# Side-chain replacements in a minibinder against an Agarivorans CBS domain protein

The target is a CBS domain-containing protein from Agarivorans.

Target sequence: MNIKDIMQTRVVTVGMDQRLFDIKDIFDNVSFHHLVVLDDEDAVVGVLTESDLLASLSPYLGKAAESQRDVHTLTQRVHHVMTRQPLCCDANTSISDAGRSLVDKGISCLPVIDEHNKLLGLVTWRDVLACLLVNNDN

Starting minibinder sequence: DEERYFERELESIRELFRAFREAVKSGEVKFSEEDIDIMERMFENEYGKQMRRLEKTQRELEELEQ

This is the structural model for those sequences.
């Protein structure tokens, strides 16, 4: 079983110059927690998680003590907070090899790309773990 | 809010790895040593990351109350 068998193929992408208020709006309205960042030629240049977003925003957003300084954290651009040059894999990577890459690099997801650096899908640490828990004979 | 998000993530991670540990102990599913190592290291990486983020958020909130 390879990455192509478990990867998410409907991946939401964003641009490097979008601001975090756009990213927060996306995450507030969906159930997934990872975004892939593309450049103007649709090449993968970064990844951004909801956890990364929230770690970059003021914890006072939406609270009574909120100030203009807190609101300003929403104006940061994606490329300032994203993981740059993310480790990617191809669709034929084994599940165990993907899992090892995730843990060895301390990262949460792997964009799946073709030979032209175009996005095919995304696999997360939860996808790998779920596969390992179910598929010990398959 | 951020604090609640990180707390929910920590709970989710703990629940998932409780299921993993129960599966290993039961013996109904056989895991290679490599897969067990990967799973244990995933827990350490993801739980540790969210815990550090929760602690940072809590510290920032406490500093303003001073």
């Amino acid at each position: 079983m390879n990455i192509k068998d478990i990867m998410q193929t409907r991946v939401v992408t964003v641009g490097m110059d979008q601001r975090l208020f756009d990213i927060k709006d996306i995450f507030d309205n969906v159930s997934f927690h990872h975004l892939v960042v593309l450049d103007d030629e649709d090449a993968v240049v970064g990844v951004l998680t909801e956890s990364d977003l929230l770690a970059s925003l003021s914890p006072y957003l939406g609270k009574a003590a909120e100030s203009q300084r807190d609101v300003h954290t929403l104006t940061q651009r994606v490329h300032h907070v994203m993981t740059r040059q993310p480790l990617c894999c191809d669709a034929n990577t084994s599940i165990s090899d993907a899992g090892r890459s995730l843990v060895d690099k301390g990262i949460s997801c792997l964009p799946v790309i073709d030979e032209h650096n175009k996005l095919l899908g995304l696999v997360t640490w939860r996808d790998v773990l779920a596969c390992l828990l179910v598929n010990n004979d398959n | 809010d951020e604090e609640r998000y990180f707390e929910r993530e920590l709970e989710s991670i703990r629940e998932l790895f409780r299921a993993f540990r129960e599966a290993v102990k039961s013996g109904e599913v056989k895991f290679s040593e490599e897969d067990i190592d990967i799973m244990e290291r995933m827990f350490e990486n993801e739980y540790g990351k969210q815990m550090r983020r929760l602690e940072k958020t809590q510290r920032e909130l406490e500093e303003l109350e001073q």

All structures and binding outcomes described here come from computation, not experiment.

## F43L

In a word, F43L is predicted to be worse, and by a large margin. Phe43, in the binder's second helix, has no persistent contact with the target, yet the Leu43 variant cannot be placed reliably. The contacts do not explain the loss, and the starting design remains the running best.

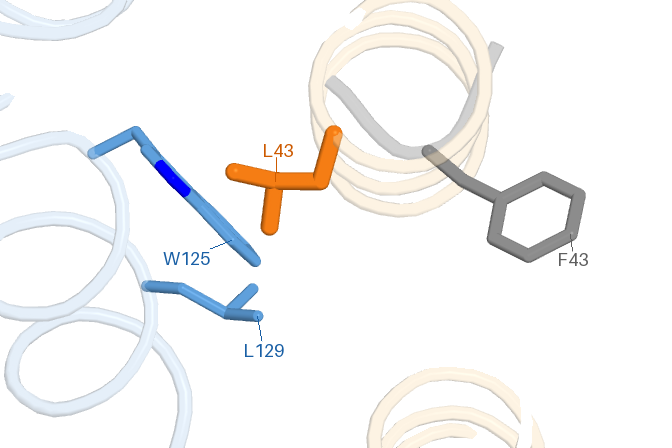
F43L laid onto the earlier pose, with the old side chain gray, the new one orange, and target Trp125 and Leu129 blue. These views use one predicted model apiece and draw its polar contacts as dashes; the discussion ignores those that don't recur across predictions.

## E34D and T57W

Introduced together, E34D and T57W are a large setback for predicted binding. In the second helix, binder Glu34 forms a salt bridge with target Arg100, while binder Thr57 only grazes target Pro59. The variant has no dependable pose. A shorter acid may miss the arginine, or the bulky indole may crowd the interface, but neither effect is isolated.

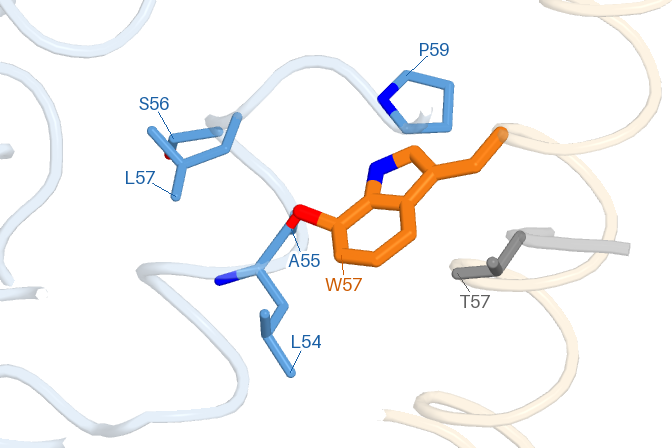
T57W beside target Leu54, Ala55, Leu57 and Pro59.

## L64R

The L64R variant is predicted to bind far less strongly than the running best. Leu64, near the binder's C terminus, rests against target Tyr60, and with arginine there the binder's placement becomes uncertain. A nonpolar side chain probably suits this spot better than a long, charged one.

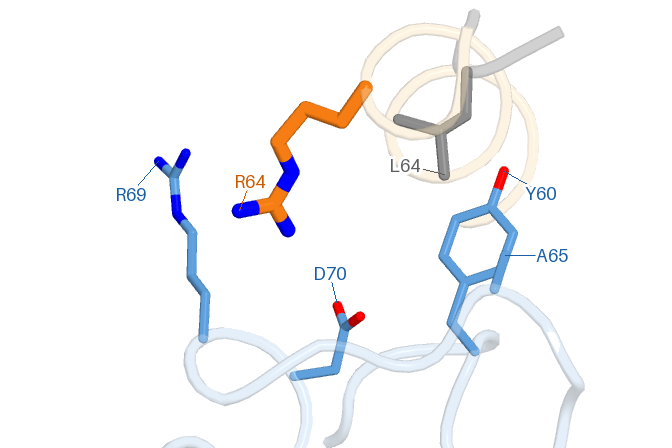
L64R laid onto the earlier pose, near target Tyr60, Arg69 and Asp70.

## E2P and R41E

The prediction for E2P with R41E is, in short, much worse. Binder Glu2 lies against target Leu54 and Pro59, and binder Arg41, in the second helix, touches target Val103 and pairs with Asp104. No reliable pose emerges. Proline could disturb the start of the first helix and glutamate could repel target Asp104, but their contributions cannot be separated.

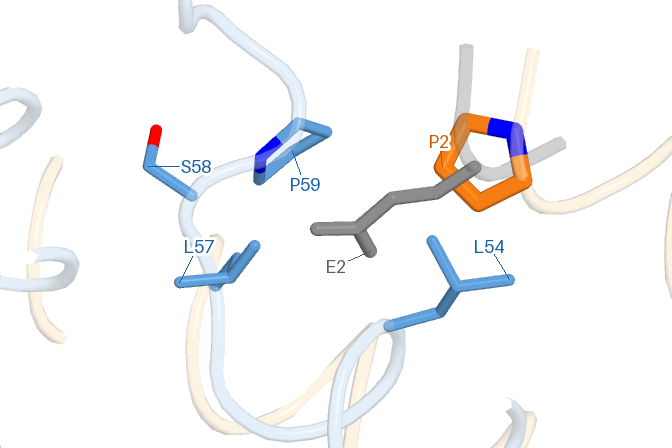
E2P beside target Leu54, Leu57, Ser58 and Pro59.

## R41G

In this binder, R41G is a major setback for modelled binding. Glycine keeps neither the packing against target Val103 nor the salt bridge to Asp104, and it may also loosen the helix. The binder settles differently: its Tyr5 trades target Ser51 for His33, and its Leu16 leaves target Trp125. Removing one side chain can thus rearrange contacts on the other helix.

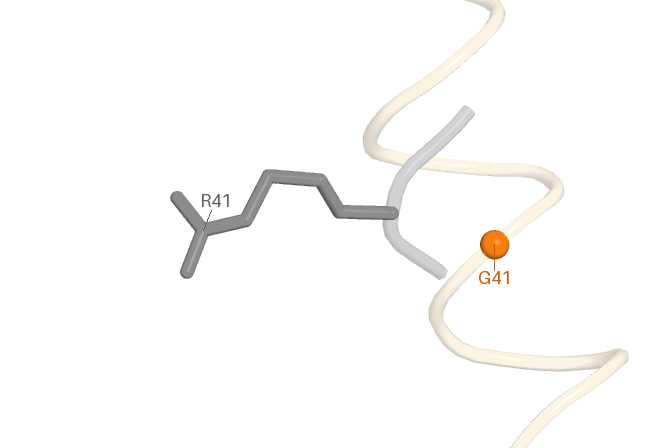
R41G with the old binder laid onto the new pose and no target residue near enough to draw.

## D1W

Assessed against the target, the D1W variant is expected to bind less strongly than the running best. The binder's terminal Asp1 brushes target Lys63, whereas Trp1 leans on target Lys24. The added packing brings no benefit, perhaps because an acid better suits a neighborhood of lysines.

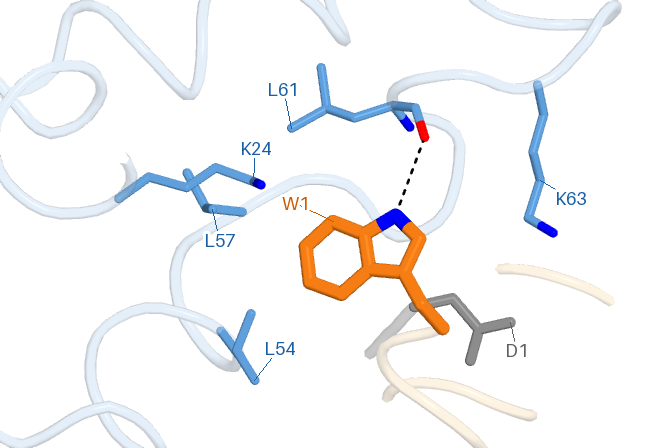
D1W with target Lys24, Leu54, Leu57, Leu61 and Lys63.

## K30P

Put briefly, K30P is predicted to be far worse. Lys30, in the binder loop between the helices, only skims target Asn136, and Pro30 instead lightly touches target Ser96 and Arg100. The binder shifts, and its Ser12 loses a hydrogen bond to target Arg126. Proline's restricted backbone may reshape the turn that positions the helices.

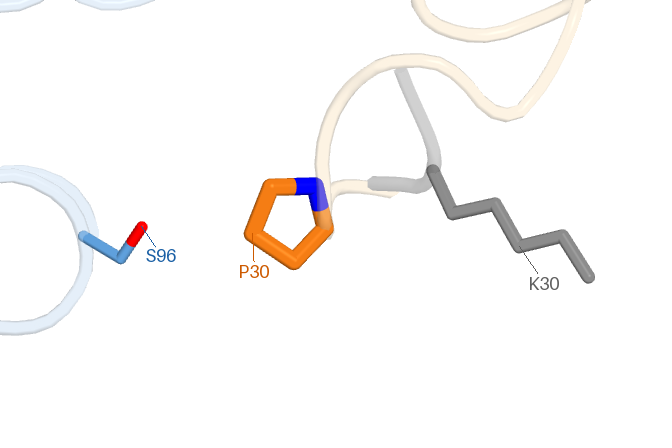
K30P near target Ser96, with the old binder laid onto the new pose.

## F17V and K56W

Introduced as a pair, F17V and K56W set predicted binding back sharply. Binder Phe17, in the first helix, does not consistently reach the target, and binder Lys56, in the second, just grazes target Ala55. The variant's placement is uncertain. Valine might weaken the binder's own core, or tryptophan might crowd the interface, but the contacts establish neither cause.

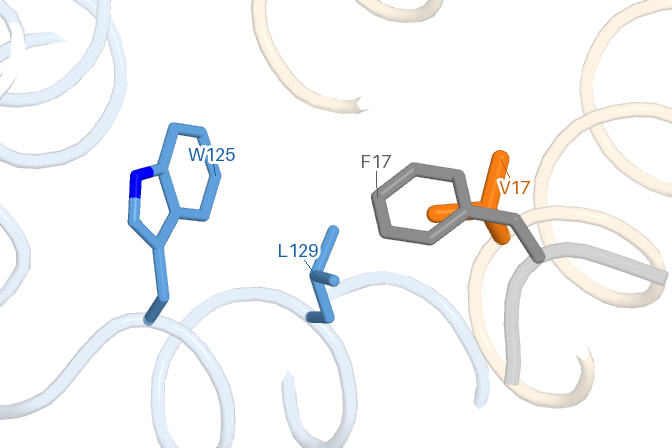
F17V near target Trp125 and Leu129.

## A23N

The A23N variant is computed to bind the target more strongly than the running best. Ala23, in the binder's first helix, has no lasting target contact, and Asn23 only just reaches target Leu133. Binder Met42 also gains packing against target Leu129. The benefit may be indirect, since the asparagine's own contact is so light. A23N is carried forward in the new running best.

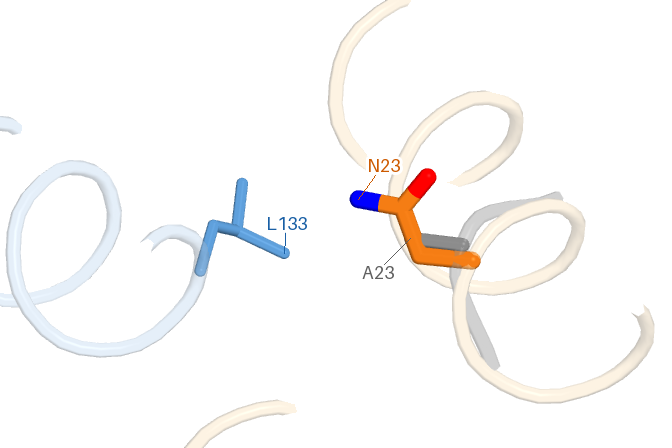
A23N beside target Leu133.

## N45M

Summed up, N45M is much worse in the prediction. Asn45, in the binder's second helix, hydrogen-bonds to the backbone of target Val103, whereas Met45 simply lies against target Gly106. Binder Met42 also loses target Leu129, and binder Glu46 loses its hydrogen bond to target Ser108. The amide probably anchors this stretch of helix in a way that methionine cannot.

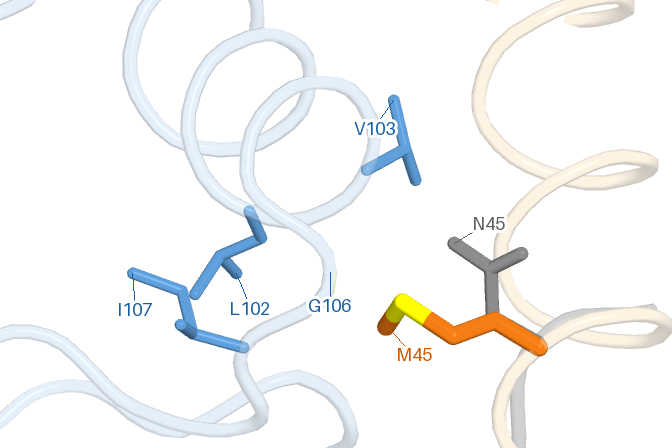
N45M beside target Leu102, Val103, Gly106 and Ile107.

## E65A

Introduced into this binder, E65A is a roughly neutral change for predicted binding. Glu65, at the end of the second helix, has no regular partner on the target, and Ala65 merely brushes target Tyr60. The position appears to contribute little, and the replacement is not kept.

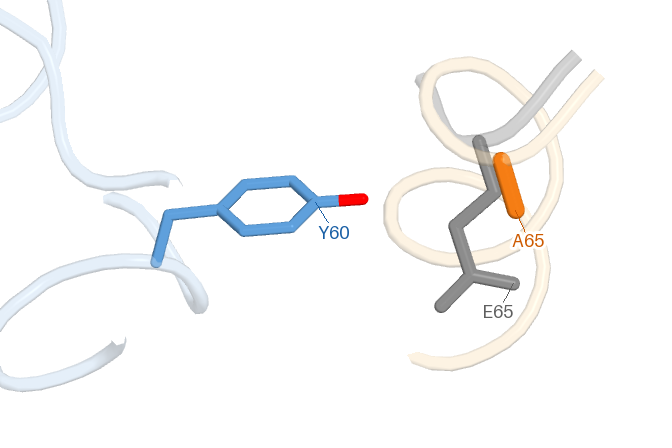
E65A beside target Tyr60.

## E2R and N45S

The variant with E2R and N45S is expected to bind far less strongly than the running best. Binder Arg2 keeps the contact with target Leu54 but exchanges packing against target Pro59 for a hydrogen bond to the backbone of target Leu57. Binder Ser45 no longer bonds to target Val103, and binder Met42 loses target Val128 and Leu129. Serine may be too short to supply the bond also lost with N45M, although E2R could share responsibility.

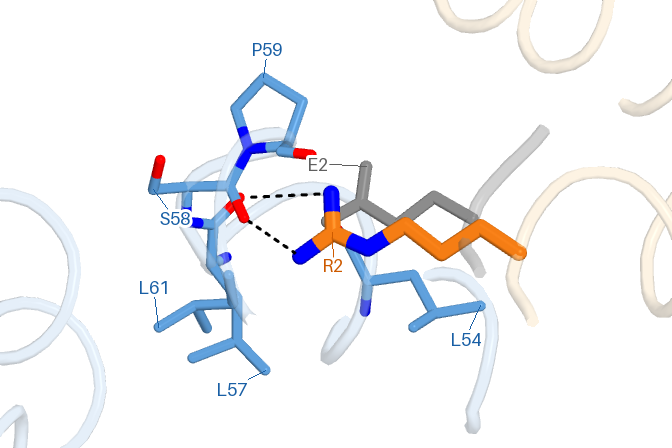
E2R beside target Leu54, Leu57, Ser58, Pro59 and Leu61.

## Y5F and E60Q

In a word, the predicted effect of Y5F with E60Q is neutral. Binder Phe5 covers target Glu50, Ser51 and Leu54 just as tyrosine does, and binder Gln60 stays against target Pro59, with a backbone hydrogen bond to Tyr60. Neither the hydroxyl at position 5 nor the charge at position 60 appears essential. The running best is unchanged.

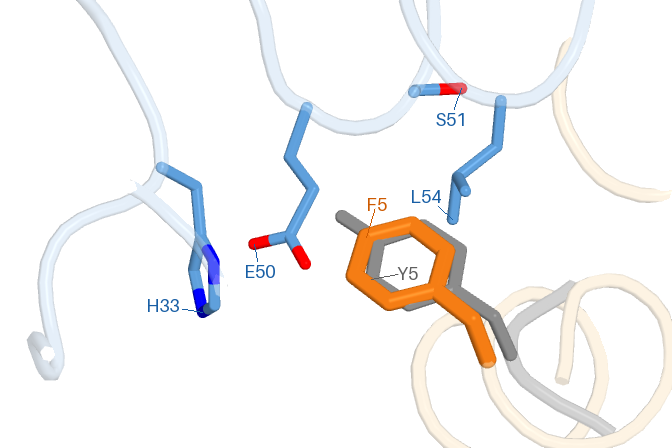
Y5F beside target His33, Glu50, Ser51 and Leu54.

## F31Y and M42L

Together, F31Y and M42L leave modelled binding about the same. In the binder loop, Tyr31 retains phenylalanine's packing against target Leu133 and adds a hydrogen bond to that residue's backbone, but gives up target Asn135. In the second helix, binder Leu42 keeps target Leu102, Val103 and Leu129 while losing Gly99 and Val128. Gains and losses may offset each other, and neither replacement is adopted from this variant.

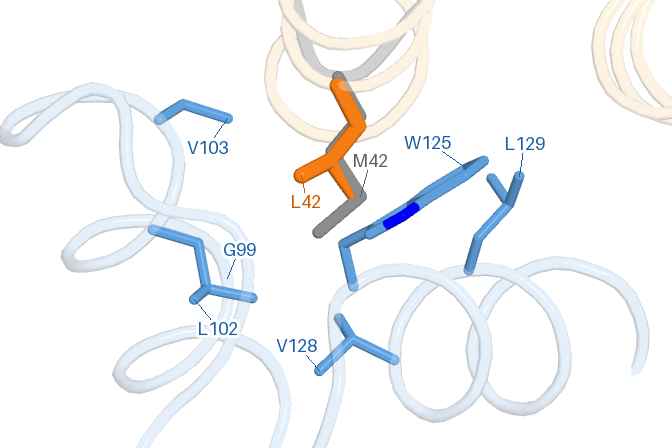
M42L among target Gly99, Leu102, Val103, Trp125, Val128 and Leu129.

## F6N and E46I

With F6N and E46I, the variant is predicted to bind much less strongly than the running best. Binder Phe6, in the first helix, sits against target Ser51 and Leu54, while binder Glu46 hydrogen-bonds to target Ser108 and Trp125 and lies along the indole. The variant cannot be positioned reliably. Asparagine offers less nonpolar surface and isoleucine cannot make side-chain hydrogen bonds, so either could account for the loss.

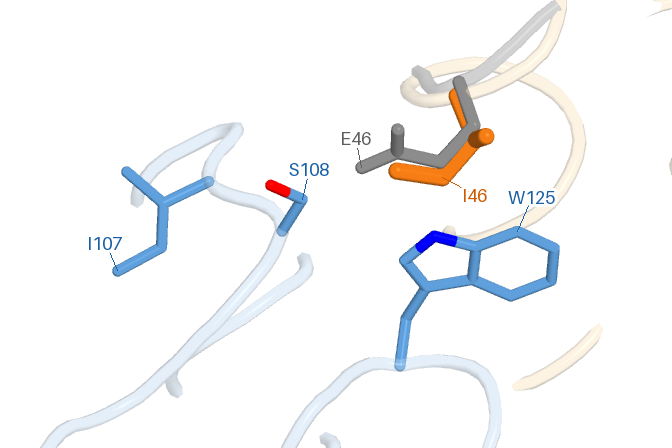
E46I beside target Ile107, Ser108 and Trp125.

## F6W and L64M

Introduced into this binder, F6W and L64M are a large setback for computed binding. Binder Trp6 still meets target Ser51 and Leu54, and binder Met64 still meets target Tyr60. Elsewhere, binder Tyr5 leaves target Ser51, binder Glu46 loses its hydrogen bond to target Trp125, and binder Arg53 moves its packing from target Ala55 to Ser51. The larger ring may displace its neighbors, but its effect is not isolated.

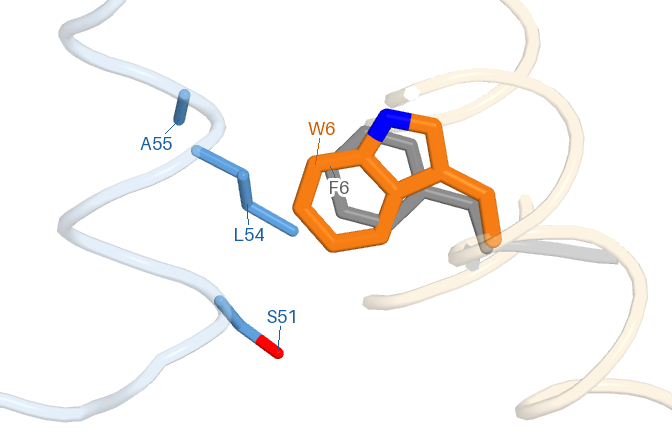
F6W beside target Ser51, Leu54 and Ala55.

## L16F

The L16F variant is modelled to bind less strongly than the running best. Leu16, in the binder's first helix, touches both target Trp125 and Leu129, whereas Phe16 retains only Leu129. Binder Met39 also loses target Leu133. A flat, rigid ring seems to fit this hydrophobic patch less well than branched leucine.

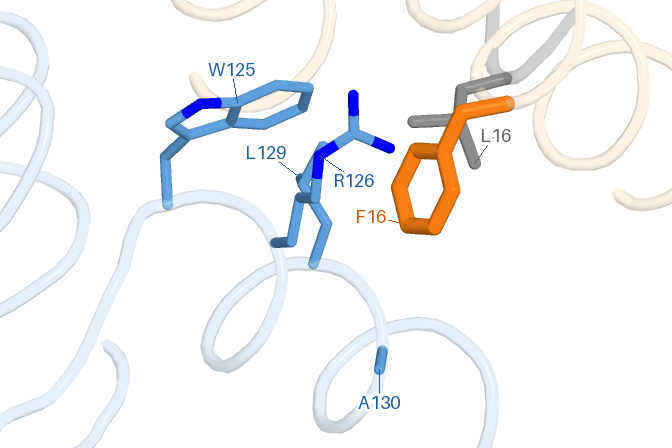
L16F beside target Trp125, Arg126, Leu129 and Ala130.

## M42L and F43L

In a word, M42L with F43L is predicted to be better, and both are carried forward. Binder Leu42 keeps target Leu102, Val103 and Val128 and exchanges Gly99 and Leu129 for Trp125. Binder Leu43 now engages target Trp125 and Leu129, which Phe43 does not. This packing may outweigh two polar losses: the salt bridge from binder Arg41 to target Asp104 and the hydrogen bond from binder Glu46 to target Ser108.

F43L alone is far worse in the starting design, and M42L is neutral alongside F31Y. The leucines may therefore fit as a pair, although a contribution from binder Asn23 cannot be excluded.

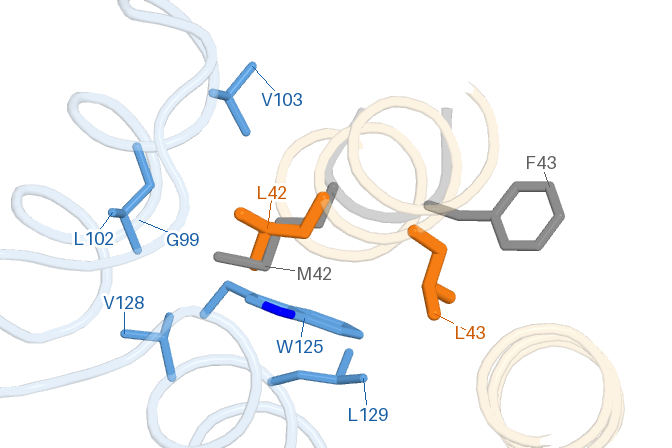
M42L and F43L among target Gly99, Leu102, Val103, Trp125, Val128 and Leu129.

## The design with A23N, M42L and F43L

The overall best design carries A23N, M42L and F43L. It is predicted to bind far better than the starting design, and its interface is modelled with confidence.

Final minibinder sequence: DEERYFERELESIRELFRAFRENVKSGEVKFSEEDIDIMERLLENEYGKQMRRLEKTQRELEELEQ

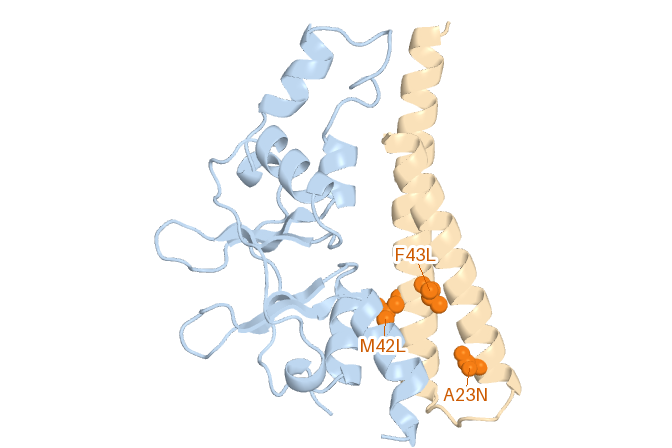
The whole final complex, with the target pale blue, the binder pale orange, and the side chains from A23N, M42L and F43L as orange spheres.

The predictions favor closely fitted aliphatic side chains over target Leu102, Val103, Trp125, Val128, Leu129, Leu132 and Leu133, supplied by binder Leu16, Ile38, Met39, Leu42 and Leu43. They also favor a six-membered aromatic ring at binder positions 5 and 6 against target Leu54, and leucine at position 64 against target Tyr60.

Among polar contacts, the best supported is the bond from binder Asn45 to the backbone of target Val103. Binder Arg41 is preferred to glycine, although its salt bridge appears dispensable. The final model also pairs binder Asp1, Glu9, Glu34 and Arg53 with target Lys63, Arg126, Arg100 and Asp52, respectively.

The predictions disfavor tryptophan at binder position 1, phenylalanine at 16, proline at 30, glycine at 41, methionine at 45 and arginine at 64. Leucine at 43 is favored only in the design that also carries Leu42 and Asn23, so neighboring hydrophobic positions are best evaluated together.